# Nanobody substitutions against a DinB family protein

The target is a DinB family protein from Phycisphaerae.

Target sequence: MVDLTTVRTLLVHNDWANGELLRCAAPLPAAPLDRPIDMGVGSLRRTLLHIYNGEHVWLQRWRRQSETPWPSEDELVAMADLSSRFTRQYQERDAFLATLTPADVARAQVYRDSKGGLFTATLGDMLLQALHHSAHHRAQAVNMLRQVGAEAPELDYMVRVRRPVAT

Starting nanobody, numbered sequentially rather than by an antibody scheme: QVQLVETGGGLVQAGGSLRLSCAASGNIRSLLTMGWFRQAPGKQRELVAAITYFGVTYYADSVKGRFTISRDNTKGSVYLQMNSLKPEDTAVYYCAAGQILNLLTNYDYWGRGTQVTVSS

Predicted starting complex, target first:
């Protein structure tokens, strides 16, 4: 069973990991951000925007507003603007999650995907999907940062939550 | 592994100004959000102002137009310029920082606080 407390814990990691990628991308000029890389959606800028778009679209699906189209990734978004979009969306997401009871995550609901197909899944699985989608594309973003010679963050879950033992 | 140290508190007359400073040490590049909280005696601690690494800000309604938050990402410092101070601004002010782009929650690091007292 998907547990809302566990989802909230995973979202803190999700938001941390996104923030680390944005921090590492922030000093880059357009050339490395837009360098074509034969992976995923084709460049670092497009990948970071794709992560945002996925979190945006899945939030609408959680809210039963799944007619929202997948936004284009052709926009040459500035990293500061993208960070503002993430910041605003985290507030909207957290406000939505605050309306949920533990039972709500077990309830089935319908969503329409970007190709127009109708599907049913529990809200809990739809929450997990957004987390997995972002994790998948963050791994691509880390690889792209390395390929363009930028600082690449360490995004292992334990990096944020562990503490060294004093010796 | 971040330590936060506040300075700039003190006693000031109503209508006056103070500038609070907070210096971070340790892994300051991980501090994506920094902010100021305050707690008056008998009241809950409240968020006063916050700022992200990218310059996105939040202000509590009670301080909008009077307080300005800023940060220096290279130094790991955050500042609170407090103008037109009122007796109800009297509190211990705490510097706080977090590792995510969330202005409202997930502050993992806290300073020890600095007293601000506004006399009538």
């Amino acid at each position: 069973m998907v547990d809302l407390t566990t989802v909230r814990t995973l979202l803190v990691h999700n938001d941390w990991a996104n923030g680390e990628l944005l921090r590492c991308a922030a000093p880059l000029p357009a050339a490395p951000l837009d360098r074509p890389i034969d992976m995923g959606v084709g460049s670092l800028r497009r990948t970071l925007l794709h992560i945002y778009n996925g979190e945006h679209v899945w939030l609408q699906r959680w809210r039963r507003q799944s007619e929202t189209p997948w936004p284009s990734e052709d926009e040459l978004v500035a990293m500061a603007d993208l960070s503002s979009r993430f910041t605003r969306q985290y507030q909207e997401r957290d406000a939505f999650l605050a309306t949920l009871t533990p039972a709500d995550v077990a309830r089935a609901q319908v969503y329409r995907d970007s190709k127009g197909g109708l599907f049913t899944a529990t809200l809990g699985d739809m929450l997990l999907q957004a987390l997995h989608h972002s994790a998948h594309h963050r791994a691509q973003a880390v690889n792209m940062l390395r390929q363009v010679g930028a600082e690449a963050p360490e995004l292992d879950y334990m990096v944020r939550v562990r503490r060294p033992v004093a010796t | 592994q971040v330590q936060l140290v506040e300075t700039g508190g003190g006693l000031v007359q109503a209508g006056g100004s103070l500038r609070l400073s907070c210096a971070a040490s340790g892994n300051i590049r991980s501090l994506l959000t920094m902010g100021w909280f305050r707690q008056a005696p008998g009241k809950q601690r409240e968020l006063v102002a916050a700022i992200t690494y990218f310059g996105v800000t939040y202000y509590a309604d009670s301080v909008k137009g009077r307080f300005t938050i800023s940060r220096d990402n290279t130094k790991g410092s955050v500042y609170l310029q407090m103008n037109s101070l009122k007796p109800e601004d009297t509190a211990v002010y705490y510097c706080a920082a977090g590792q995510i782009l969330n202005l409202l929650t997930n502050y993992d690091y806290w300073g020890r606080g600095t007293q601000v007292t506004v006399s009538s």

All structures and outcomes here are model predictions, and none comes from an experiment.

## Y53L

The nanobody's Y53, in CDR2, rests against target R23. With leucine there, the variant ranks about the same, so the starting design remains the baseline. L53 also touches R23, which suggests that this contact needs neither the aromatic ring nor its hydroxyl.

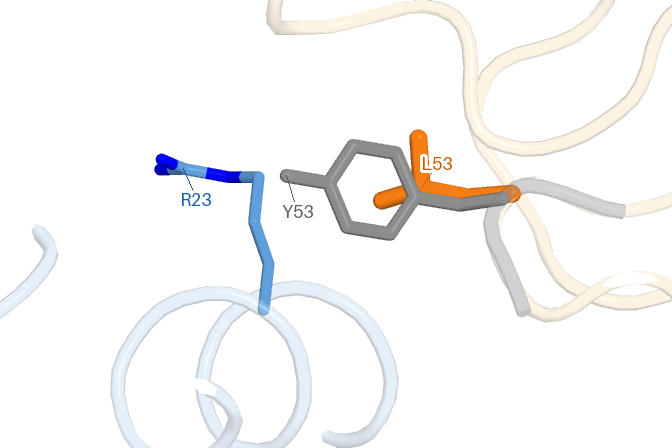
Y53L beside target R23, with the old side chain gray, the new one orange and target residues blue. In every panel, a dashed line is a polar contact in that particular model; the description keeps to bonds found in a majority of the models.

## V56T+Q99R

V56 in CDR2 lies against target S84, and Q99 in CDR3 hydrogen-bonds to target R160. The pair of substitutions gives a predicted gain and becomes the baseline.

Threonine keeps valine's shape but adds a hydroxyl, which hydrogen-bonds to S84. R99 bonds to the backbone of R160, despite bringing two positive charges close together. Either bond could help, but this variant cannot separate them.

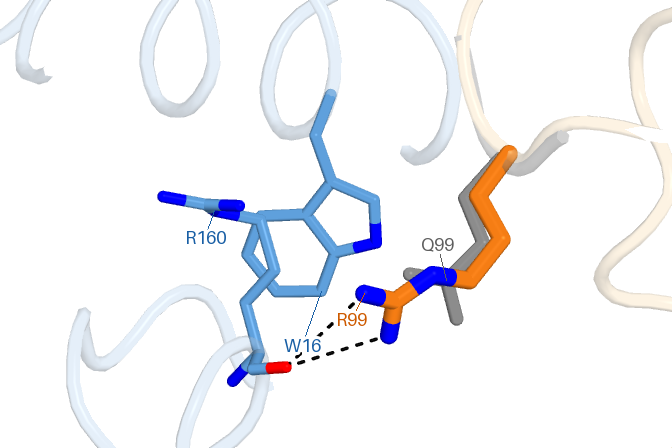
Q99R with target W16 and R160.

## N102R

N102 in CDR3 makes a hydrogen bond to target D94. The arginine variant ranks better and is carried forward.

R102 forms salt bridges with target D15 and D94, hydrogen-bonds to the backbone of L11 and touches V12. The nanobody's L101 also gains a backbone hydrogen bond to target T87. Reaching two carboxylates with one long, positive side chain probably outweighs both the nearby charge of target R93 and the loss of L104's contact with target Q91.

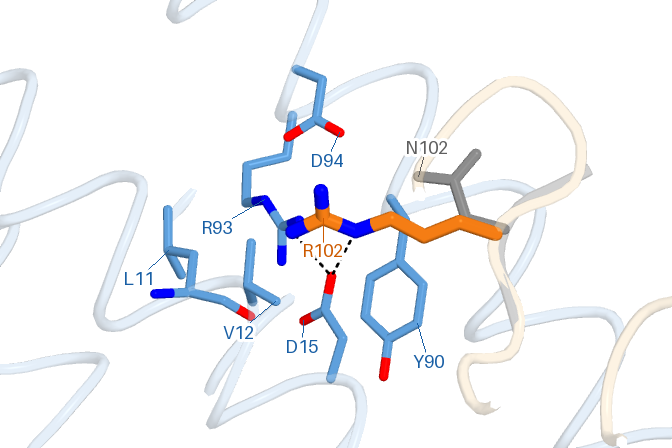
N102R among target L11, V12, D15, Y90, R93 and D94.

## I100V

I100 in CDR3 sits against target V12, D15 and W16. Shortening it to valine leaves the ranking essentially unchanged, and the baseline keeps isoleucine. V100 still meets D15 and W16 but no longer reaches V12, so that contact seems dispensable at this position.

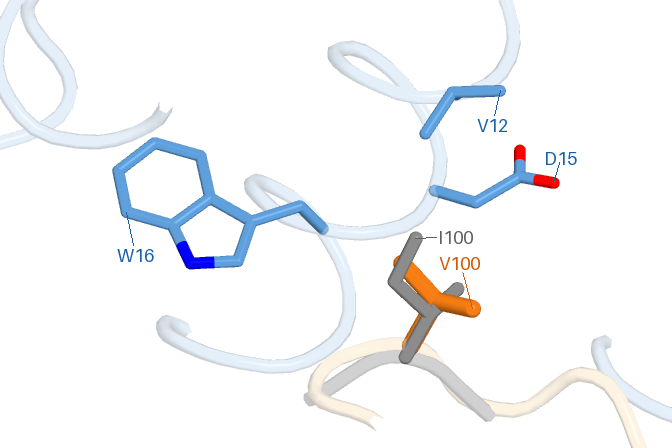
I100V next to target V12, D15 and W16.

## L32K

In CDR1, L32 lies over target G19 and R23. Lysine brings a predicted loss and is not kept.

K32 retains both contacts and adds a salt bridge with target E20, but its charge also sits close to R23. Repulsion, or the cost of partly burying a charge, may exceed what the bridge earns.

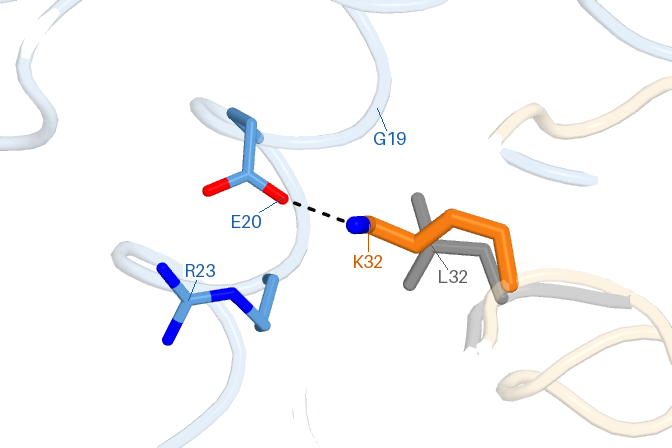
L32K near target G19, E20 and R23.

## L32E+L103N

Here two leucines change together: L32, against target G19 and R23, and CDR3's L103, against target T87. The variant ranks far worse and is dropped.

The model cannot place this nanobody reliably, so there are no new contacts to interpret. Glutamate might face repulsion from target E20, and asparagine offers less nonpolar surface than leucine, but neither can be singled out.

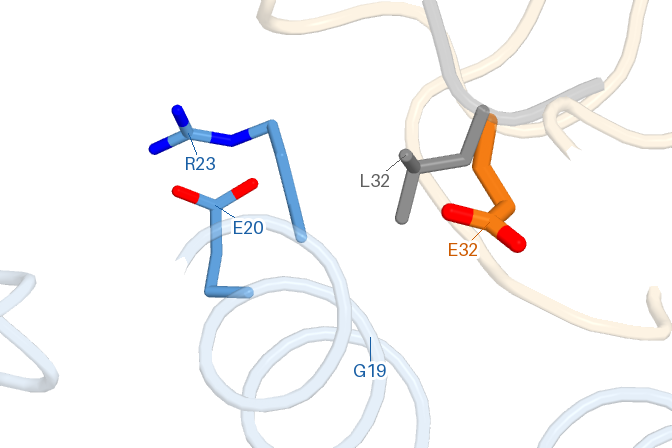
L32E with target G19, E20 and R23, the variant overlaid on the baseline's pose.

## T56L+L101F

In the baseline, T56 hydrogen-bonds to target S84, while L101 in CDR3 touches target G19 and bonds to T87 through its backbone. The result is a large predicted loss, and the baseline stands.

L56 touches S84 and T87 but has no hydroxyl to bond with. F101 keeps the backbone bond and contacts target G19, L22 and S83, while the nanobody's R102 loses its bond to target L11. The extra bulk may nudge CDR3 out of position, although either substitution could be responsible.

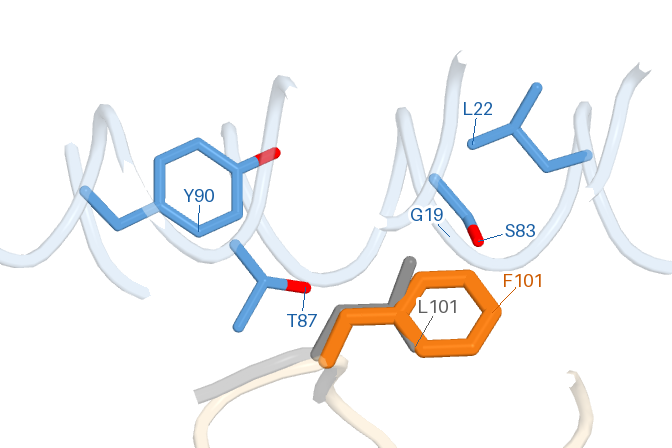
L101F among target G19, L22, S83, T87 and Y90.

## R29Y

R29 in CDR1 forms a salt bridge with target E151 and sits near the like-charged R23. Tyrosine ranks far worse, so arginine stays.

Y29 only grazes R23 and cannot replace the bridge. That ion pair is apparently worth much more than relief from any repulsion by R23.

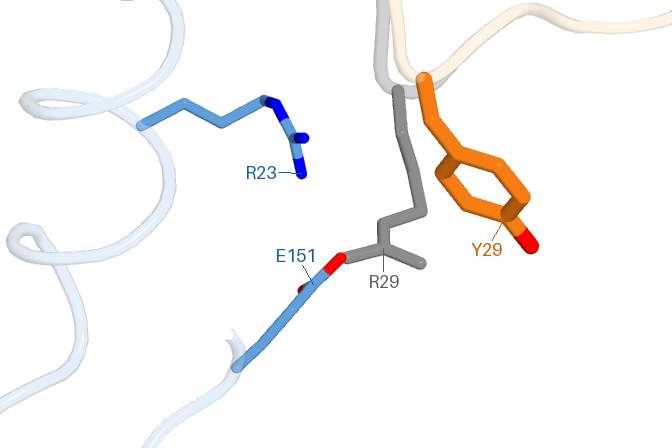
R29Y with target R23 and E151.

## I100T

I100 is still in contact with target V12, D15 and W16. Threonine produces a predicted gain and joins the baseline.

T100 touches D15 and W16, just as valine did. Elsewhere in CDR3, L104 regains target Q91 and N106 picks up target V12. Since the similarly shaped valine made no difference, the hydroxyl may matter, perhaps by suiting the polar surroundings of D15 and letting the loop settle. No new hydrogen bond appears to confirm this.

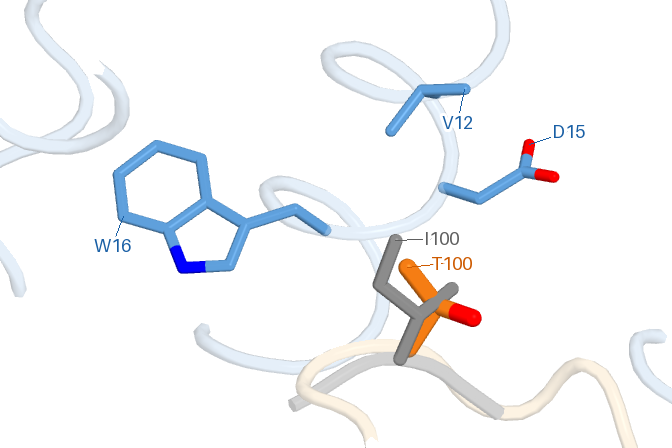
I100T beside target V12, D15 and W16.

## T100H

The baseline's T100 lies against target D15 and W16. Histidine ranks worse and is set aside.

H100 keeps D15 but loses W16, and the nanobody's N106 comes away from target V12. A new hydrogen bond from CDR1's S30 to target E20 does not make up the difference. The ring probably fits less well than a compact, branched side chain.

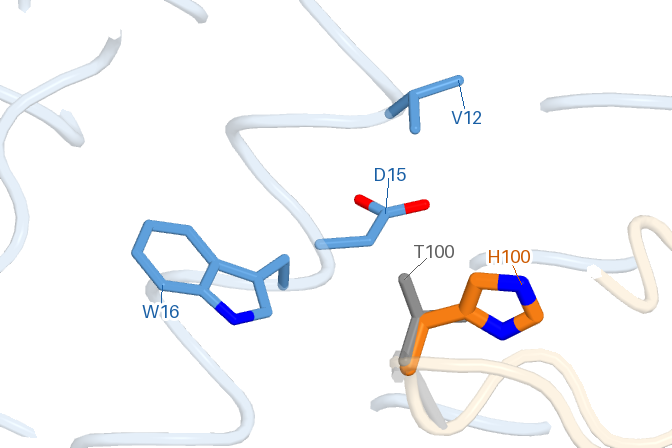
T100H with target V12, D15 and W16.

## L103K+L104Y

These neighboring CDR3 leucines touch target T87 and Q91, respectively. Replacing both gives a large predicted loss, and neither substitution is kept.

No dependable binding arrangement emerges. A new charge and a bulkier ring could each disturb the fit along this helix. Both variants that alter L103 rank far worse, but each has a second substitution, so the case for that leucine is only suggestive.

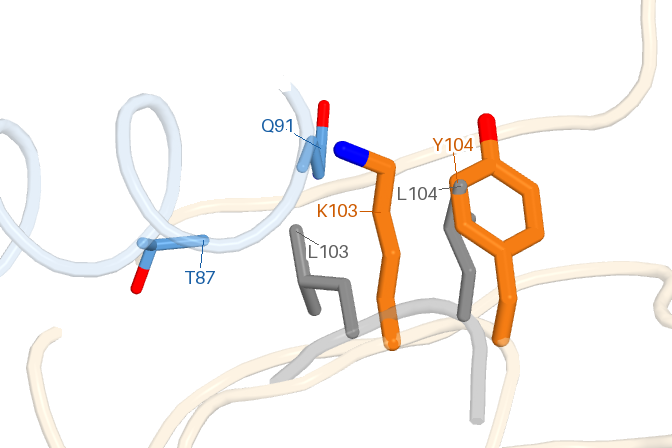
L103K+L104Y, overlaid on the baseline's pose, with target T87 and Q91.

## T100F

Phenylalanine now takes the place of T100, which contacts target D15 and W16. This variant ranks far worse, leaving threonine in the baseline.

F100 touches target V12, D15 and W16, and the nanobody's L101 gains target G19. However, R102 loses target Y90 and N106 loses V12. Isoleucine reached the same three residues as F100, so the likely problem is a large ring displacing its CDR3 neighbors.

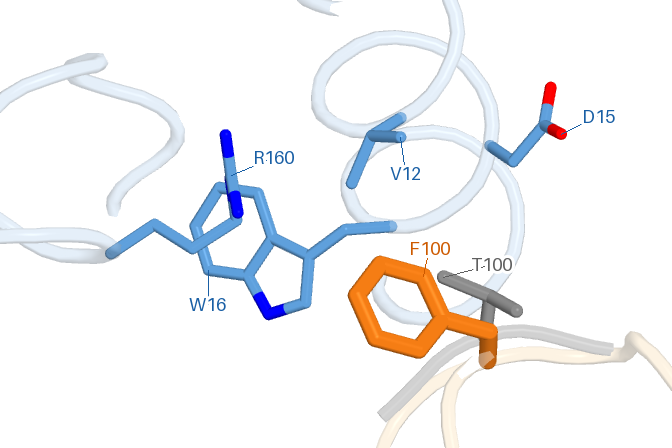
T100F among target V12, D15, W16 and R160.

## L101D+R102K

L101 touches target S83 and makes its backbone bond to T87. R102 bridges target D15 and D94 and lies against V12 and Y90. The double substitution is a large predicted loss and goes no further.

The model finds no convincing placement for it. Aspartate puts a charge where leucine was, and lysine keeps arginine's charge without its broad hydrogen-bonding head. This result alone cannot say which matters more.

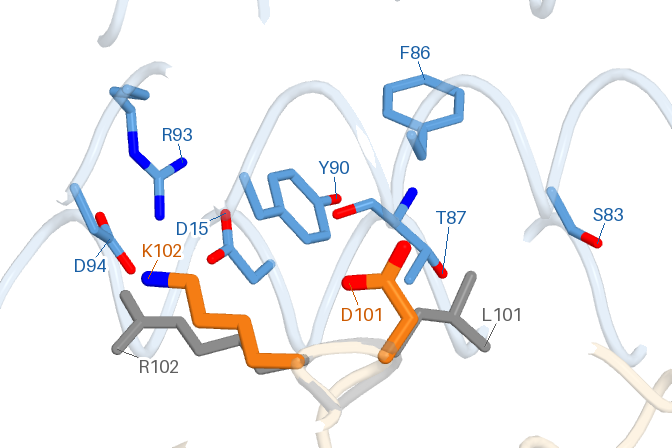
L101D+R102K, overlaid on the baseline's pose, with target D15, S83, F86, T87, Y90, R93 and D94.

## R99Y+T100N

R99 hydrogen-bonds to the backbone of target R160, and T100 meets target D15 and W16. Together the substitutions rank worse, so the baseline holds.

Y99 leans on W16 and gives up the R160 bond, while N100 touches only D15. As with histidine at 100, the nanobody's S30 gains a bond to target E20 and N106 loses target V12. The resemblance hints that position 100 contributes, but the missing R160 bond could too.

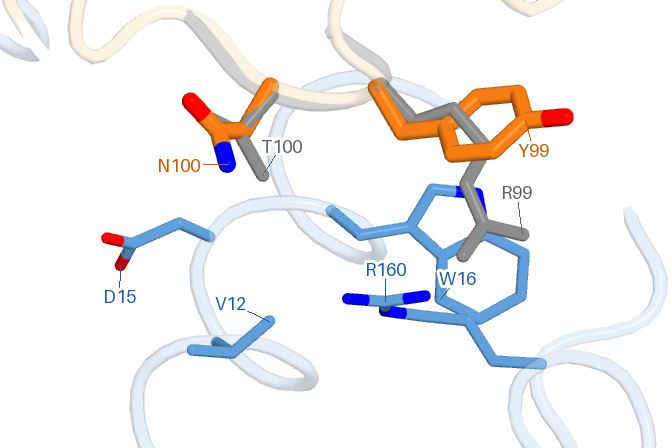
R99Y+T100N near target V12, D15, W16 and R160.

## F54L

F54 in CDR2 nestles among target L22, A26, A80 and S83. Leucine ranks about level with it, and phenylalanine is retained.

L54 loses L22 but keeps the other three, and the nanobody's L101 gains target G19. This largely nonpolar patch seems to accept an aliphatic side chain as readily as an aromatic one.

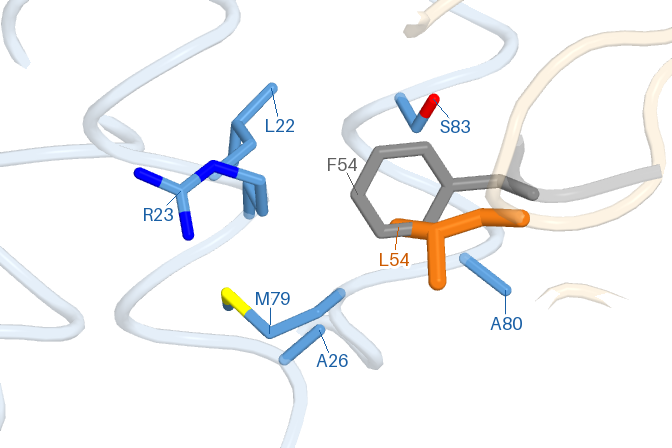
F54L among target L22, R23, A26, M79, A80 and S83.

## L101D

This time aspartate is the only substitution, replacing the leucine that touches target S83 and bonds through its backbone to T87. The predicted loss is large, and L101 stays.

D101 keeps the backbone bond and adds a hydrogen bond to S83, while the nanobody's R99 gains target W16. One new bond probably cannot pay for removing a carboxylate from water and losing leucine's nonpolar surface. L101D could therefore account for the earlier L101D+R102K result, leaving the effect of lysine unknown.

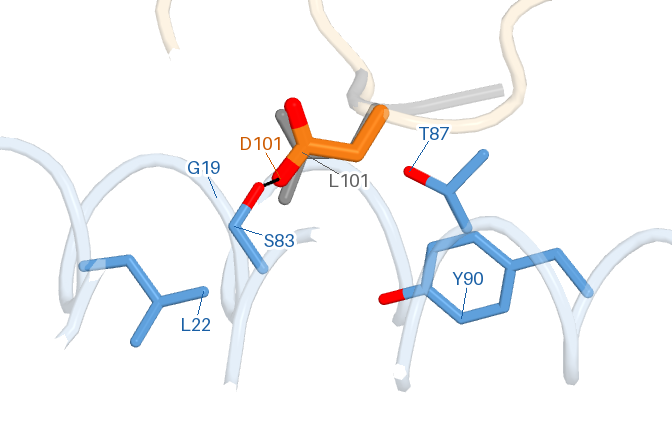
L101D with target G19, L22, S83, T87 and Y90.

## L101G

Glycine removes the side chain with which L101 touches target S83. It ranks far worse than the baseline and is not adopted.

The backbone bond to target T87 survives, but the S83 contact is gone. With no charge introduced, this points to the value of the leucine side chain itself, though glycine may also loosen the loop.

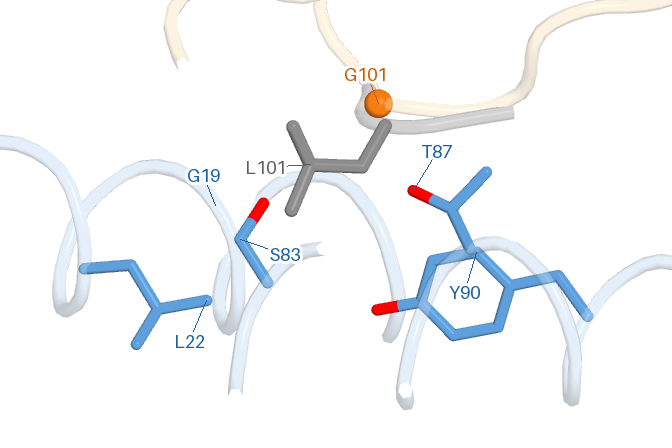
L101G with target G19, L22, S83, T87 and Y90.

## L32M

L32 covers target G19 and R23. Methionine brings no clear predicted gain or loss, so the baseline keeps leucine.

M32 makes the same contacts, and the nanobody's L101 picks up target Y90. Set beside the lysine result, this suggests a preference for an uncharged, nonpolar side chain, with some freedom of shape.

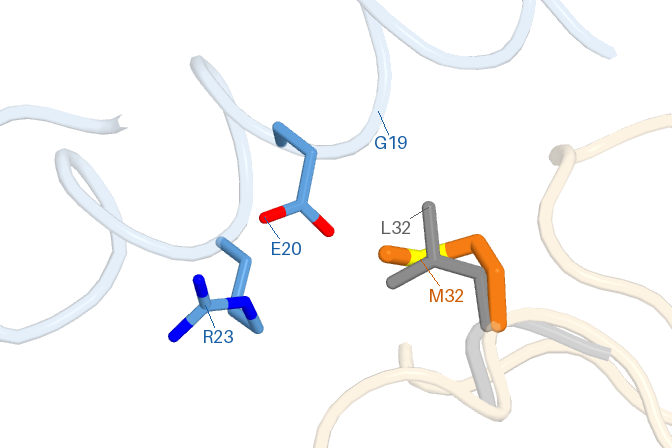
L32M near target G19, E20 and R23.

## The best design and what the target favors

The best design carries V56T+Q99R+I100T+N102R. It ranks far better than the start, and its interface is predicted with confidence.

Final sequence: QVQLVETGGGLVQAGGSLRLSCAASGNIRSLLTMGWFRQAPGKQRELVAAITYFGTTYYADSVKGRFTISRDNTKGSVYLQMNSLKPEDTAVYYCAAGRTLRLLTNYDYWGRGTQVTVSS

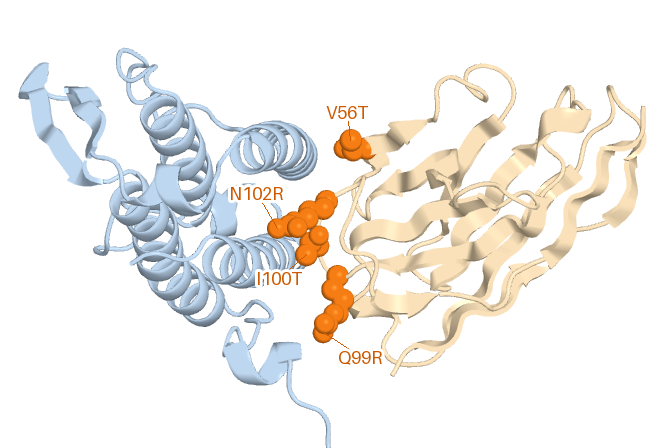
The final complex, with the target pale blue, the nanobody pale orange and side chains that differ from the start as orange spheres.

The predictions favor an interface led by CDR3 and anchored by two nanobody arginines: R102 between target D15 and D94, and CDR1's R29 against target E151. Position 100, beside target D15 and W16, favors a small, branched side chain, with threonine the best of those tried. Position 101 favors leucine against target S83, since the backbone bond to T87 is not enough by itself.

Nonpolar side chains suit the flanking sites: leucine or methionine at 32 over target G19 and R23, and phenylalanine or leucine at 54 by target A26 and A80. Position 53 takes tyrosine or leucine. The evidence for L103 and L104, against target T87 and Q91, comes only from paired substitutions. The same goes for T56 and R99, and of their two hydrogen bonds only R99's to target R160 appears in the final model.

The predictions argue against rings at 100, aspartate or glycine at 101, lysine at 32 and giving up the salt bridge at 29. An added contact or hydrogen bond is not enough to expect a gain, especially when it puts a charge in place of a leucine or displaces neighboring CDR3 residues.